# Fitting an antibody to the RelE toxin

The target is RelE, the mRNA-degrading endonuclease of a RelBE toxin-antitoxin system from Nocardiopsaceae: MTIRSVLWTPEAQAVAQKLPRNLRKQVRESLAALATGPIPPDNASPDMGVPDAYHVITSERTMIVGVYENEVRVWVIRVNT

The starting binder is an antibody Fv with heavy and light variable domains: VH: EVQLVQSGAEVKKPGASVKVSCKASGYTFTKYNMYWVRQAPGQGLEWIGEIYPKLGVANFNEKFKSRATLTVDTSTSTAYLELSSLRSEDTAVYYCARAGVISYWGQGTLVTVSS VL: DIQMTQSPSSLSASVGDRVTITCKASQNVHPFLAWFQQKPGKAPKGLIYSATSLQSGVPSRFSGSGSGTDFTLTISSLQPEDFATYYCQQSLDYPYTFGQGTKVEIK

In silico complex, binder last:
């Protein structure tokens, strides 16, 4: 079992810090699952052009993440409408 | 092989609606977002929105959000774009495209809006 | 919205010429930058993904470079089949946006 470090872009971190508590919790849970989960991740769509990048989607929000052997990189978080 | 086959050309009057279909084959439909792009005659490309077929969750270019609806039918592996309150400016070729590193596009659907 | 500005809007070149097309984003979009080729009456065709990676089946005379906000598509030796319109696209954040296009014409 590989446990991956989670790295953030400054832009994604700023958005995450401003989310309501329930969404922040959901984001943390998703990242924990990505840190230990399979590649490709479940419940995600490959990005439209960046290898190893995925859209991790719930009804409330979308994250764009890179999932690598030892790292999860959070590029974007946005609230779905 | 992956194919996206779109419905045929449409001619509509201002104020009407159009629904364009995009039937996917050759891959697991629910694993990849489907997005929609249009191109007015002689103009550039404009992203309309995308849908995640597994959950039916769509995200839109704000420009279209009030008039566009994206849906899927997972039993037929078909995505749909509906655009309402059509105007002459909506005359364009509409494309569906599958997400992923390899770029797969439908053949395009010409929608013409004229009085 | 992230704005994508291509230059030039059009160019004329001869077979064998080196052609460069630039794309400037209003913010850092790396690596979420792609280049597409479109011929009249056809859907766009992907050339470059992830800013610098060549799509499968695309000739090696095409290359992408750049990072941050400034990106370049280069055709090292223009061929007759390369006369087309080229678009850059960012896919970092919604709405995904395209450059206005660069039409490459035969001189």

The site centers on a target loop running from Asp47 to Pro51 and the residues leading into it, Asn43 to Pro46. Nearby strands contribute His55, Ile57, Ile64, Trp75 and Arg78. Binder residues are always marked heavy or light, and unmarked residues belong to the target. Numbering is sequential along each chain rather than following an antibody scheme.

Nothing here is measured in an assay: every structure and every effect on binding is a model's prediction. Each candidate is made from, and compared with, the best design so far, called the template.

## The light-chain loops and CDR-H3

Light Tyr94 in CDR-L3 lies against target Arg78 and hydrogen-bonds to it. After light Tyr94 to Phe, does the binder attach better than before?

Prediction: No, about as before, and the template stays. Phenylalanine still rests on Arg78 and hydrogen-bonds to it through the binder's backbone, suggesting that the hydroxyl is dispensable.

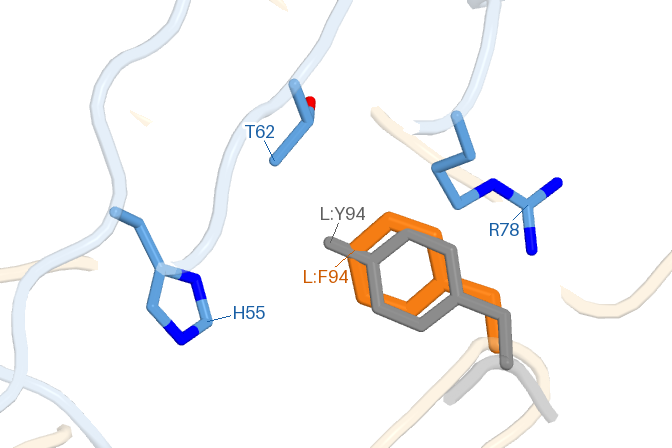
Light Tyr94 to Phe, with the old side chain gray, the new one orange, and target His55, Thr62 and Arg78 blue. In every panel, a dashed line is a polar contact in that particular model; the description keeps to bonds found in a majority of the models.

Light Ser50 in CDR-L2 only grazes target Gly49, Val50 and Pro51. Would swapping the template for the light Ser50 to Gly candidate improve binding?

Prediction: Yes, an improvement, and it becomes the template. Glycine just brushes Gly49. Elsewhere, heavy Asn59 and heavy Lys65 settle against Asn80 and Thr81, light Leu92 trades Val76 for a hydrogen bond to Arg78, and heavy Val101 leaves Pro51. Removing the side chain may give the target loop room to seat differently.

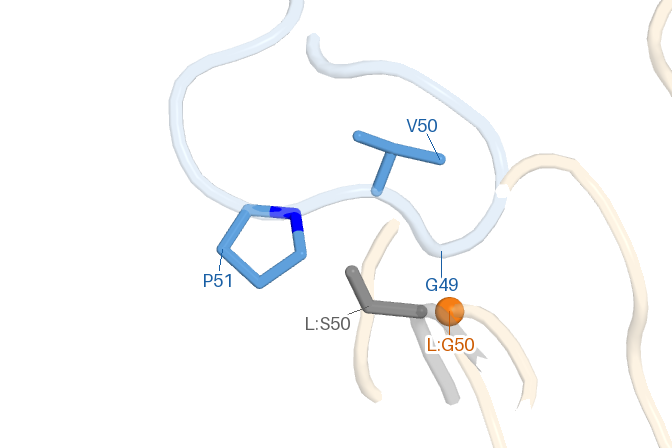
Light Ser50 to Gly beside target Gly49, Val50 and Pro51.

Heavy Ile102 in CDR-H3 has no lasting target contact, and light Asp93 in CDR-L3 now only skims Arg78. Do heavy Ile102 to Leu and light Asp93 to Asn together improve complementarity?

Prediction: Yes, binding improves, and both substitutions carry forward. Leucine still lacks a stable partner and asparagine only skims Arg78, so the contacts do not explain the gain, and neither substitution can be credited alone.

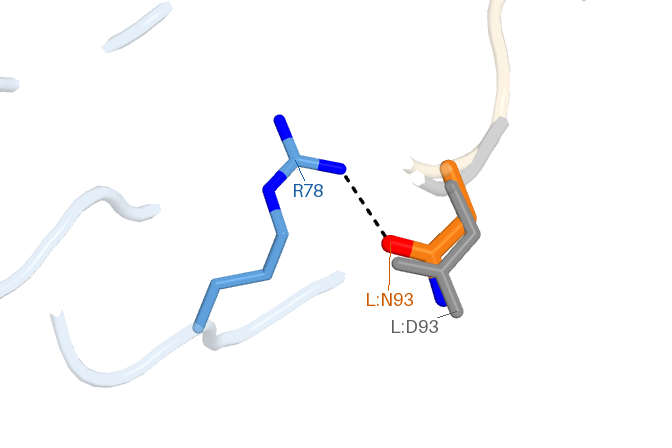
Light Asp93 to Asn beside target Arg78.

## Around the target's Asn43 to Val50 stretch

Heavy Leu55 in CDR-H2 rests on target Ile57, while heavy Gly100 in CDR-H3 shares a backbone hydrogen bond with Asp47. How do heavy Leu55 to Ser and heavy Gly100 to Leu change binding?

Prediction: They erode it severely, and the template stands. Serine loses Ile57, and the new leucine meets Met48 but gives up the Asp47 bond. Hydrogen bonds to Ala44 and Ser45 also vanish, though one to Thr62 appears. Added bulk may displace this stretch, but the lost hydrophobic contact could matter too.

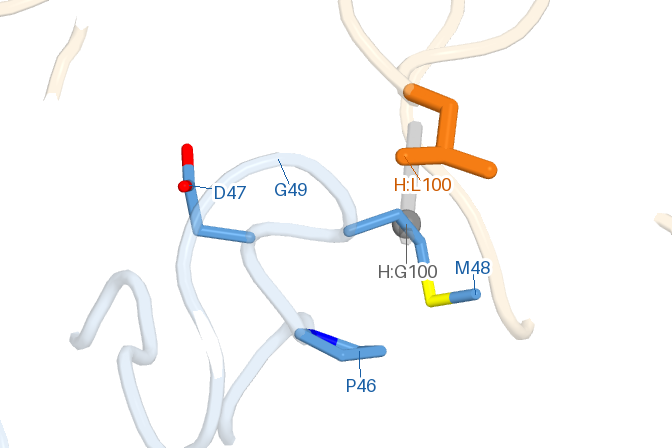
Heavy Gly100 to Leu with target Pro46, Asp47, Met48 and Gly49.

Heavy Asn33 in CDR-H1 sits against target Ser45 and hydrogen-bonds to it through its own backbone, while heavy Gly100 holds Asp47. Do heavy Asn33 to Asp and heavy Gly100 to Asp strengthen or weaken the complex?

Prediction: They weaken it greatly, and neither is kept. Heavy Asp33 hydrogen-bonds to Ser45 and His55, and heavy Val101 gains a backbone bond to Met48, but the bond to Asp47 is gone. Placing carboxylates near the acidic Asp47 is plausibly unfavorable, although their effects cannot be separated.

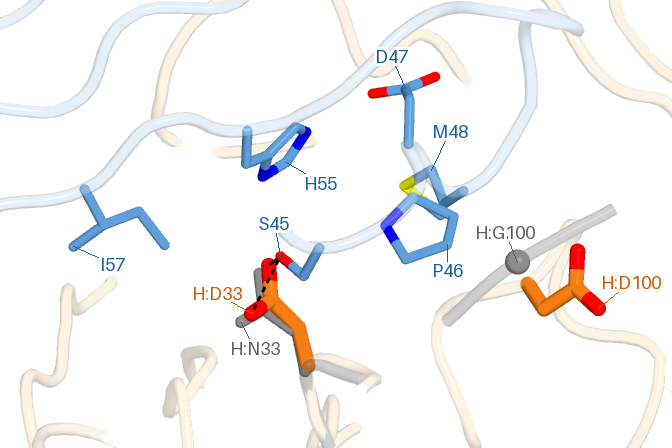
Heavy Asn33 to Asp and heavy Gly100 to Asp with target Ser45, Asp47, Met48 and His55.

Heavy Lys54 in CDR-H2 forms a salt bridge with target Asp42 and a hydrogen bond with Asn43. Light Phe32 in CDR-L1 nestles among Asp47, Val50, Ile64 and Trp75. Do heavy Lys54 to Ser and light Phe32 to Ile cost anything in binding?

Prediction: Yes, a great deal, so the template stays. The modelled complex is too uncertain for its contacts to be read. Losing the charge, the aromatic ring or both could be responsible.

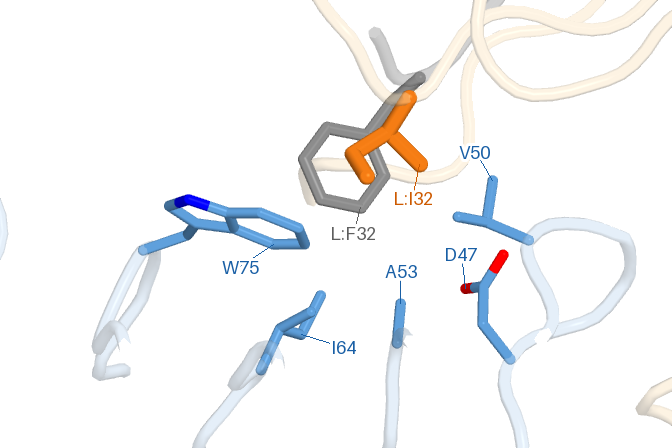
Light Phe32 to Ile among target Asp47, Val50, Ala53, Ile64 and Trp75.

Heavy Glu50 in CDR-H2 makes only glancing contact with target His55. After heavy Glu50 to Asp, does the binder attach better?

Prediction: Yes, it attaches better, and this is the new template. Aspartate has no persistent target contact, while heavy Val101 loses Gly49 and light Tyr96 loses Met48. A shorter acidic side chain may be easier to accommodate, but the contacts do not account for the gain.

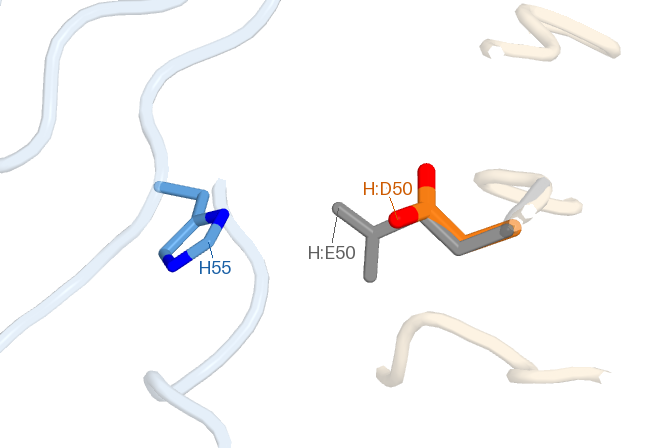
Heavy Glu50 to Asp near target His55.

Light Phe32 still lies among target Asp47, Val50, Ile64 and Trp75. Would a candidate with light Phe32 to Asn improve on the template?

Prediction: No, it is a large setback and is dropped. Asparagine keeps only Val50. Neighbors pick up His55 and Val76, but light Pro31 loses Val50 and light Tyr94 loses its bond to Arg78. A small polar group probably cannot fill this largely hydrophobic patch.

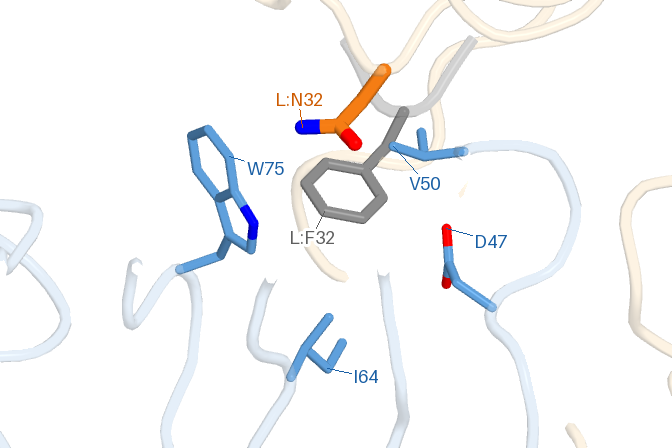
Light Phe32 to Asn with target Asp47, Val50, Ile64 and Trp75.

Heavy Tyr32 in CDR-H1 leans on target Pro46. Does heavy Tyr32 to Leu improve complementarity?

Prediction: No, binding worsens, and tyrosine stays. Leucine also reaches Pro46, so the difference may lie in the quality of the contact: aromatic faces pair particularly well with proline rings.

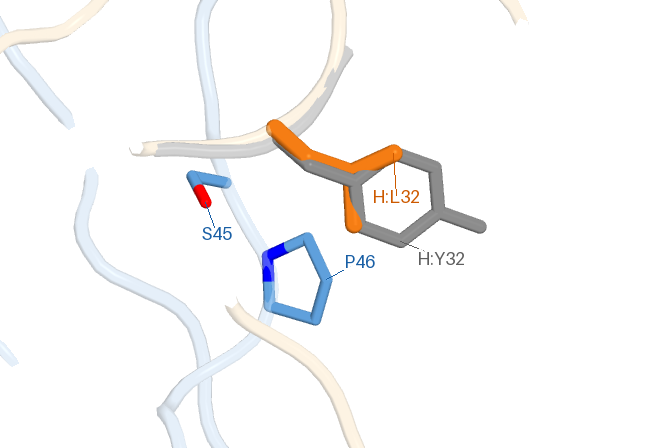
Heavy Tyr32 to Leu beside target Ser45 and Pro46.

## The heavy-chain face over Met48 and Ile57

Heavy Val101 in CDR-H3 touches target Pro51. How does heavy Val101 to Pro change binding?

Prediction: It boosts binding and joins the template. Proline only brushes Asp47, Met48 and Gly49, and light Tyr49 leaves Pro51. However, heavy Leu102 now lies against Met48 and shares a backbone hydrogen bond with it, and light Ser91 meets Met48 too. Proline restricts the backbone, so it may help by positioning its neighbor.

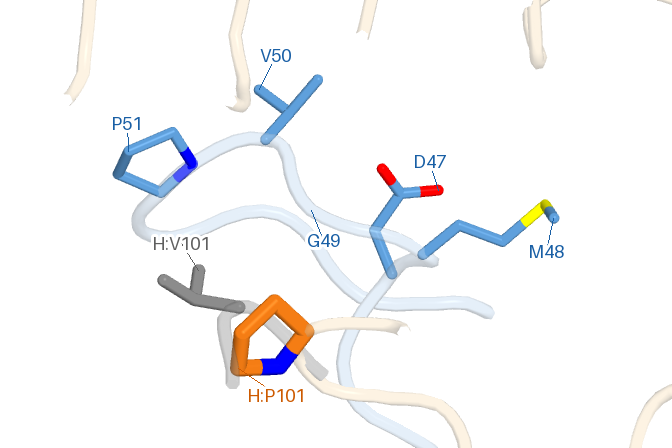
Heavy Val101 to Pro along target Asp47 through Pro51.

Heavy Ala99 in CDR-H3 sits just within reach of target Ser45, Pro46 and Asp47. Does heavy Ala99 to Ile strengthen or weaken the complex?

Prediction: It weakens it greatly, and alanine stays. Isoleucine reaches Met48, but heavy Leu102 loses its hold there, and the backbone bond of heavy Gly100 shifts from Asp47 to Met48. The branched side chain seems to push the paired loops out of register.

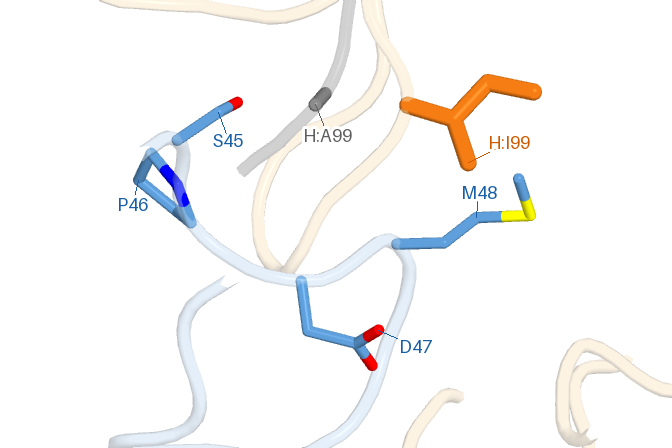
Heavy Ala99 to Ile with target Ser45, Pro46, Asp47 and Met48.

Heavy Leu55 lies against target Ile57. Does heavy Leu55 to Asp cost anything?

Prediction: Yes, some binding is lost, and the template stands. Aspartate hardly reaches Ile57, and new contacts elsewhere with Thr58 and Arg78 do not compensate. This nonpolar spot probably prefers a nonpolar partner, consistent with the earlier candidate carrying serine here.

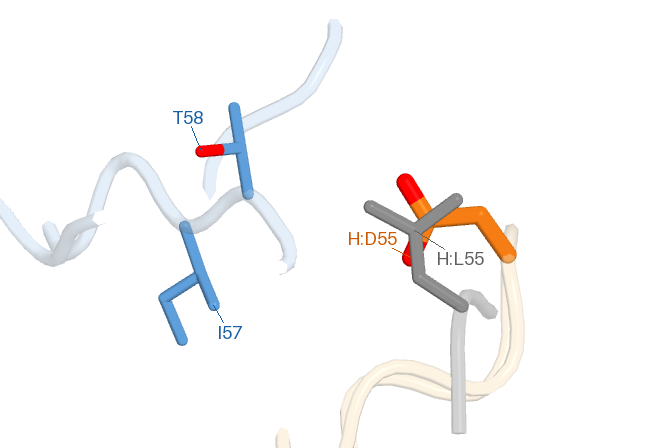
Heavy Leu55 to Asp beside target Ile57 and Thr58.

Heavy Tyr35 in CDR-H1 presses against target Met48. After heavy Tyr35 to Leu, does the binder attach better?

Prediction: No, it attaches far less well, and tyrosine is retained. Leucine still touches Met48 and light Tyr49 regains Pro51, so the contacts alone do not explain the drop. Methionine often interacts favorably with aromatic rings, which may be what leucine lacks.

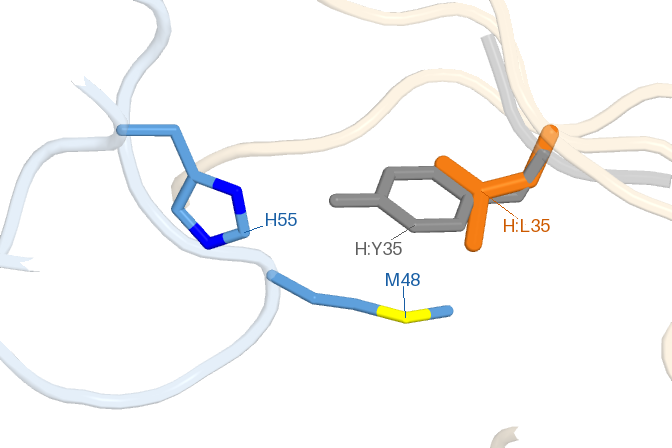
Heavy Tyr35 to Leu with target Met48 and His55.

Heavy Asn33 rests on target Ser45 and hydrogen-bonds to it from the backbone. Would the heavy Asn33 to Ala candidate improve on the template?

Prediction: No, it is a large setback and is not kept. The backbone bond survives, but the packing against Ser45 disappears. Since the candidate with aspartate here also fares poorly, both the size and the neutrality of asparagine may matter.

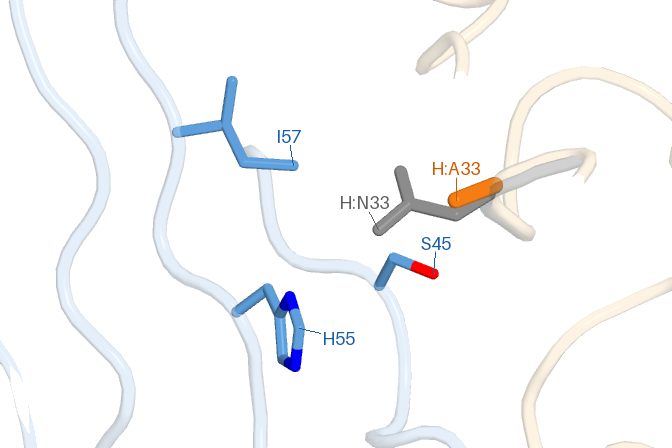
Heavy Asn33 to Ala with target Ser45, His55 and Ile57.

## The light-chain face and the CDR-H2 flank

Light Gly50 has only faint contact with target Gly49, Val50 and Pro51. Does light Gly50 to Lys improve complementarity?

Prediction: No, binding worsens, and glycine stays. Yet lysine adds a backbone bond to Gly49, packing with Val50 and a salt bridge to Asp52, while light Tyr49 shifts from Gly49 to Pro51. Glycine outperforms both serine and lysine, so room or backbone freedom here may be worth more than added contacts.

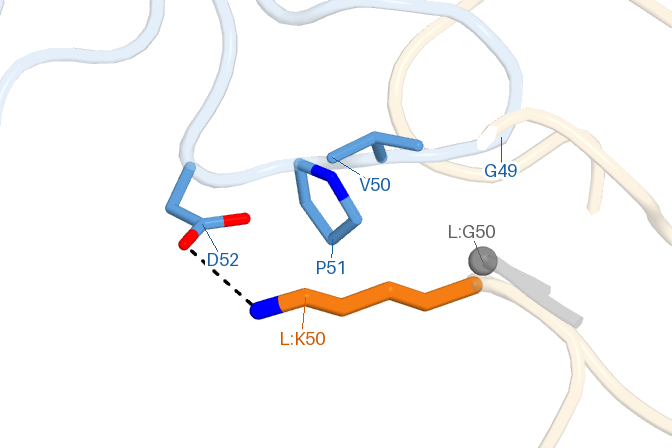
Light Gly50 to Lys beside target Gly49, Val50, Pro51 and Asp52.

Light Ser91 in CDR-L3 borders target Met48. How does light Ser91 to Glu change binding?

Prediction: It erodes binding and is left out. Glutamate keeps the Met48 contact but brings its negative charge close to Asp47, making repulsion the likely cause.

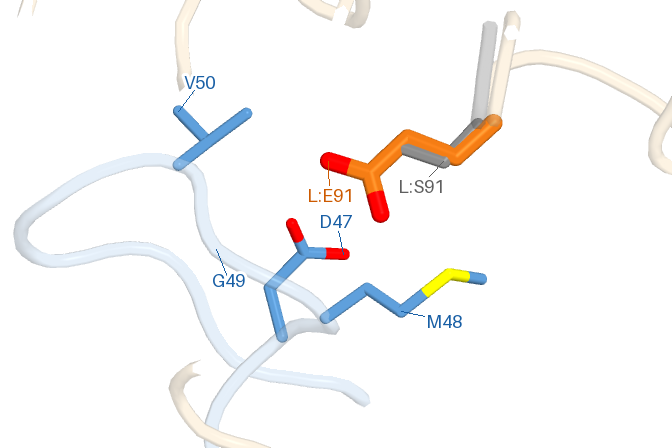
Light Ser91 to Glu with target Asp47, Met48, Gly49 and Val50.

Light Pro31 in CDR-L1 lies against target Val50 and Trp75. Does light Pro31 to Ala strengthen or weaken the complex?

Prediction: It does neither appreciably, and the template is unchanged. Alanine only grazes Val50, but light His30 takes up contact with Trp75, which may offset the loss.

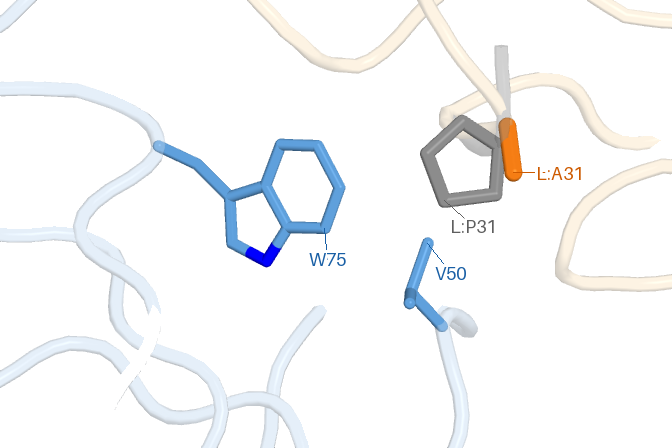
Light Pro31 to Ala beside target Val50 and Trp75.

Heavy Tyr52 in CDR-H2 spans target Asn43, Ala44, Ser45 and Ile57 and hydrogen-bonds to the Ala44 backbone. Does heavy Tyr52 to Ser cost anything?

Prediction: Yes, binding falls sharply, and tyrosine stays. Serine makes no lasting contact, and heavy Asn33 loses its grip on Ser45 as well. The ring probably both covers this surface and supports its neighbor's fit.

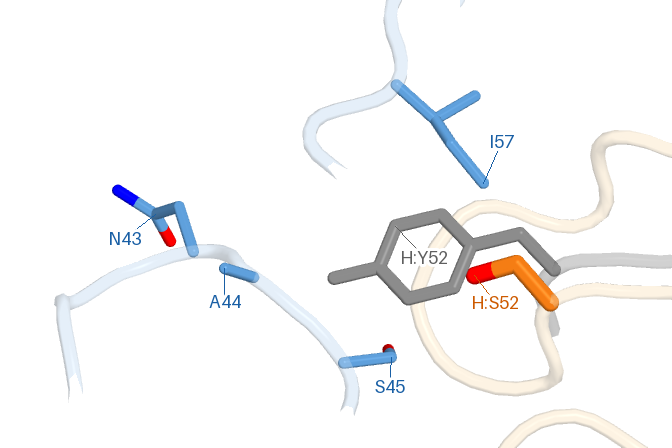
Heavy Tyr52 to Ser with target Asn43, Ala44, Ser45 and Ile57.

## The whole interface

The best design overall is: VH: EVQLVQSGAEVKKPGASVKVSCKASGYTFTKYNMYWVRQAPGQGLEWIGDIYPKLGVANFNEKFKSRATLTVDTSTSTAYLELSSLRSEDTAVYYCARAGPLSYWGQGTLVTVSS VL: DIQMTQSPSSLSASVGDRVTITCKASQNVHPFLAWFQQKPGKAPKGLIYGATSLQSGVPSRFSGSGSGTDFTLTISSLQPEDFATYYCQQSLNYPYTFGQGTKVEIK

It carries heavy Glu50 to Asp, heavy Val101 to Pro, heavy Ile102 to Leu, light Ser50 to Gly and light Asp93 to Asn. It is predicted to bind far better than the starting design, and its interface is modelled with confidence.

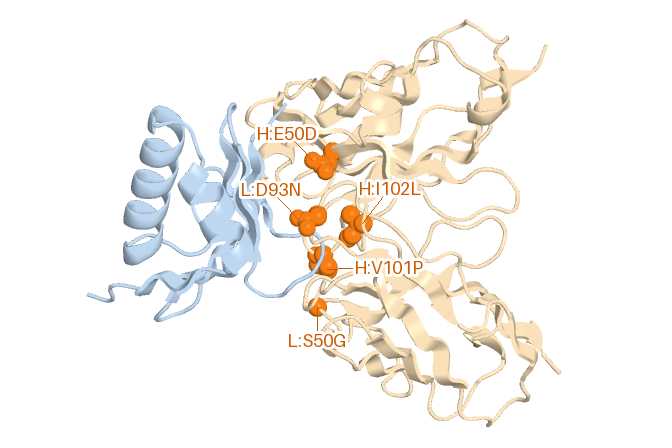
The final complex, with the target pale blue, the binder pale orange and side chains that differ from the start as orange spheres.

The predictions favor aromatic rings at the positions that carry the interface: heavy Tyr35 on Met48, heavy Tyr52 across Asn43 to Ser45, light Phe32 on the patch around Val50, Ile64 and Trp75, and, less strongly, heavy Tyr32 on Pro46. They also favor the amide of heavy Asn33 at Ser45 and nonpolar heavy Leu55 at Ile57. Light position 94 tolerates phenylalanine, and light position 31 tolerates alanine.

Against the target loop, they favor small residues and backbone pairing. Heavy Ala99, heavy Gly100 and light Gly50 appear to leave room, while heavy Pro101 seems to present heavy Leu102 to Met48. The shorter acid is preferred at heavy position 50. By these predictions, a design should avoid stripping the central rings, crowding the loop for extra contacts, or bringing negative charge close to target Asp47.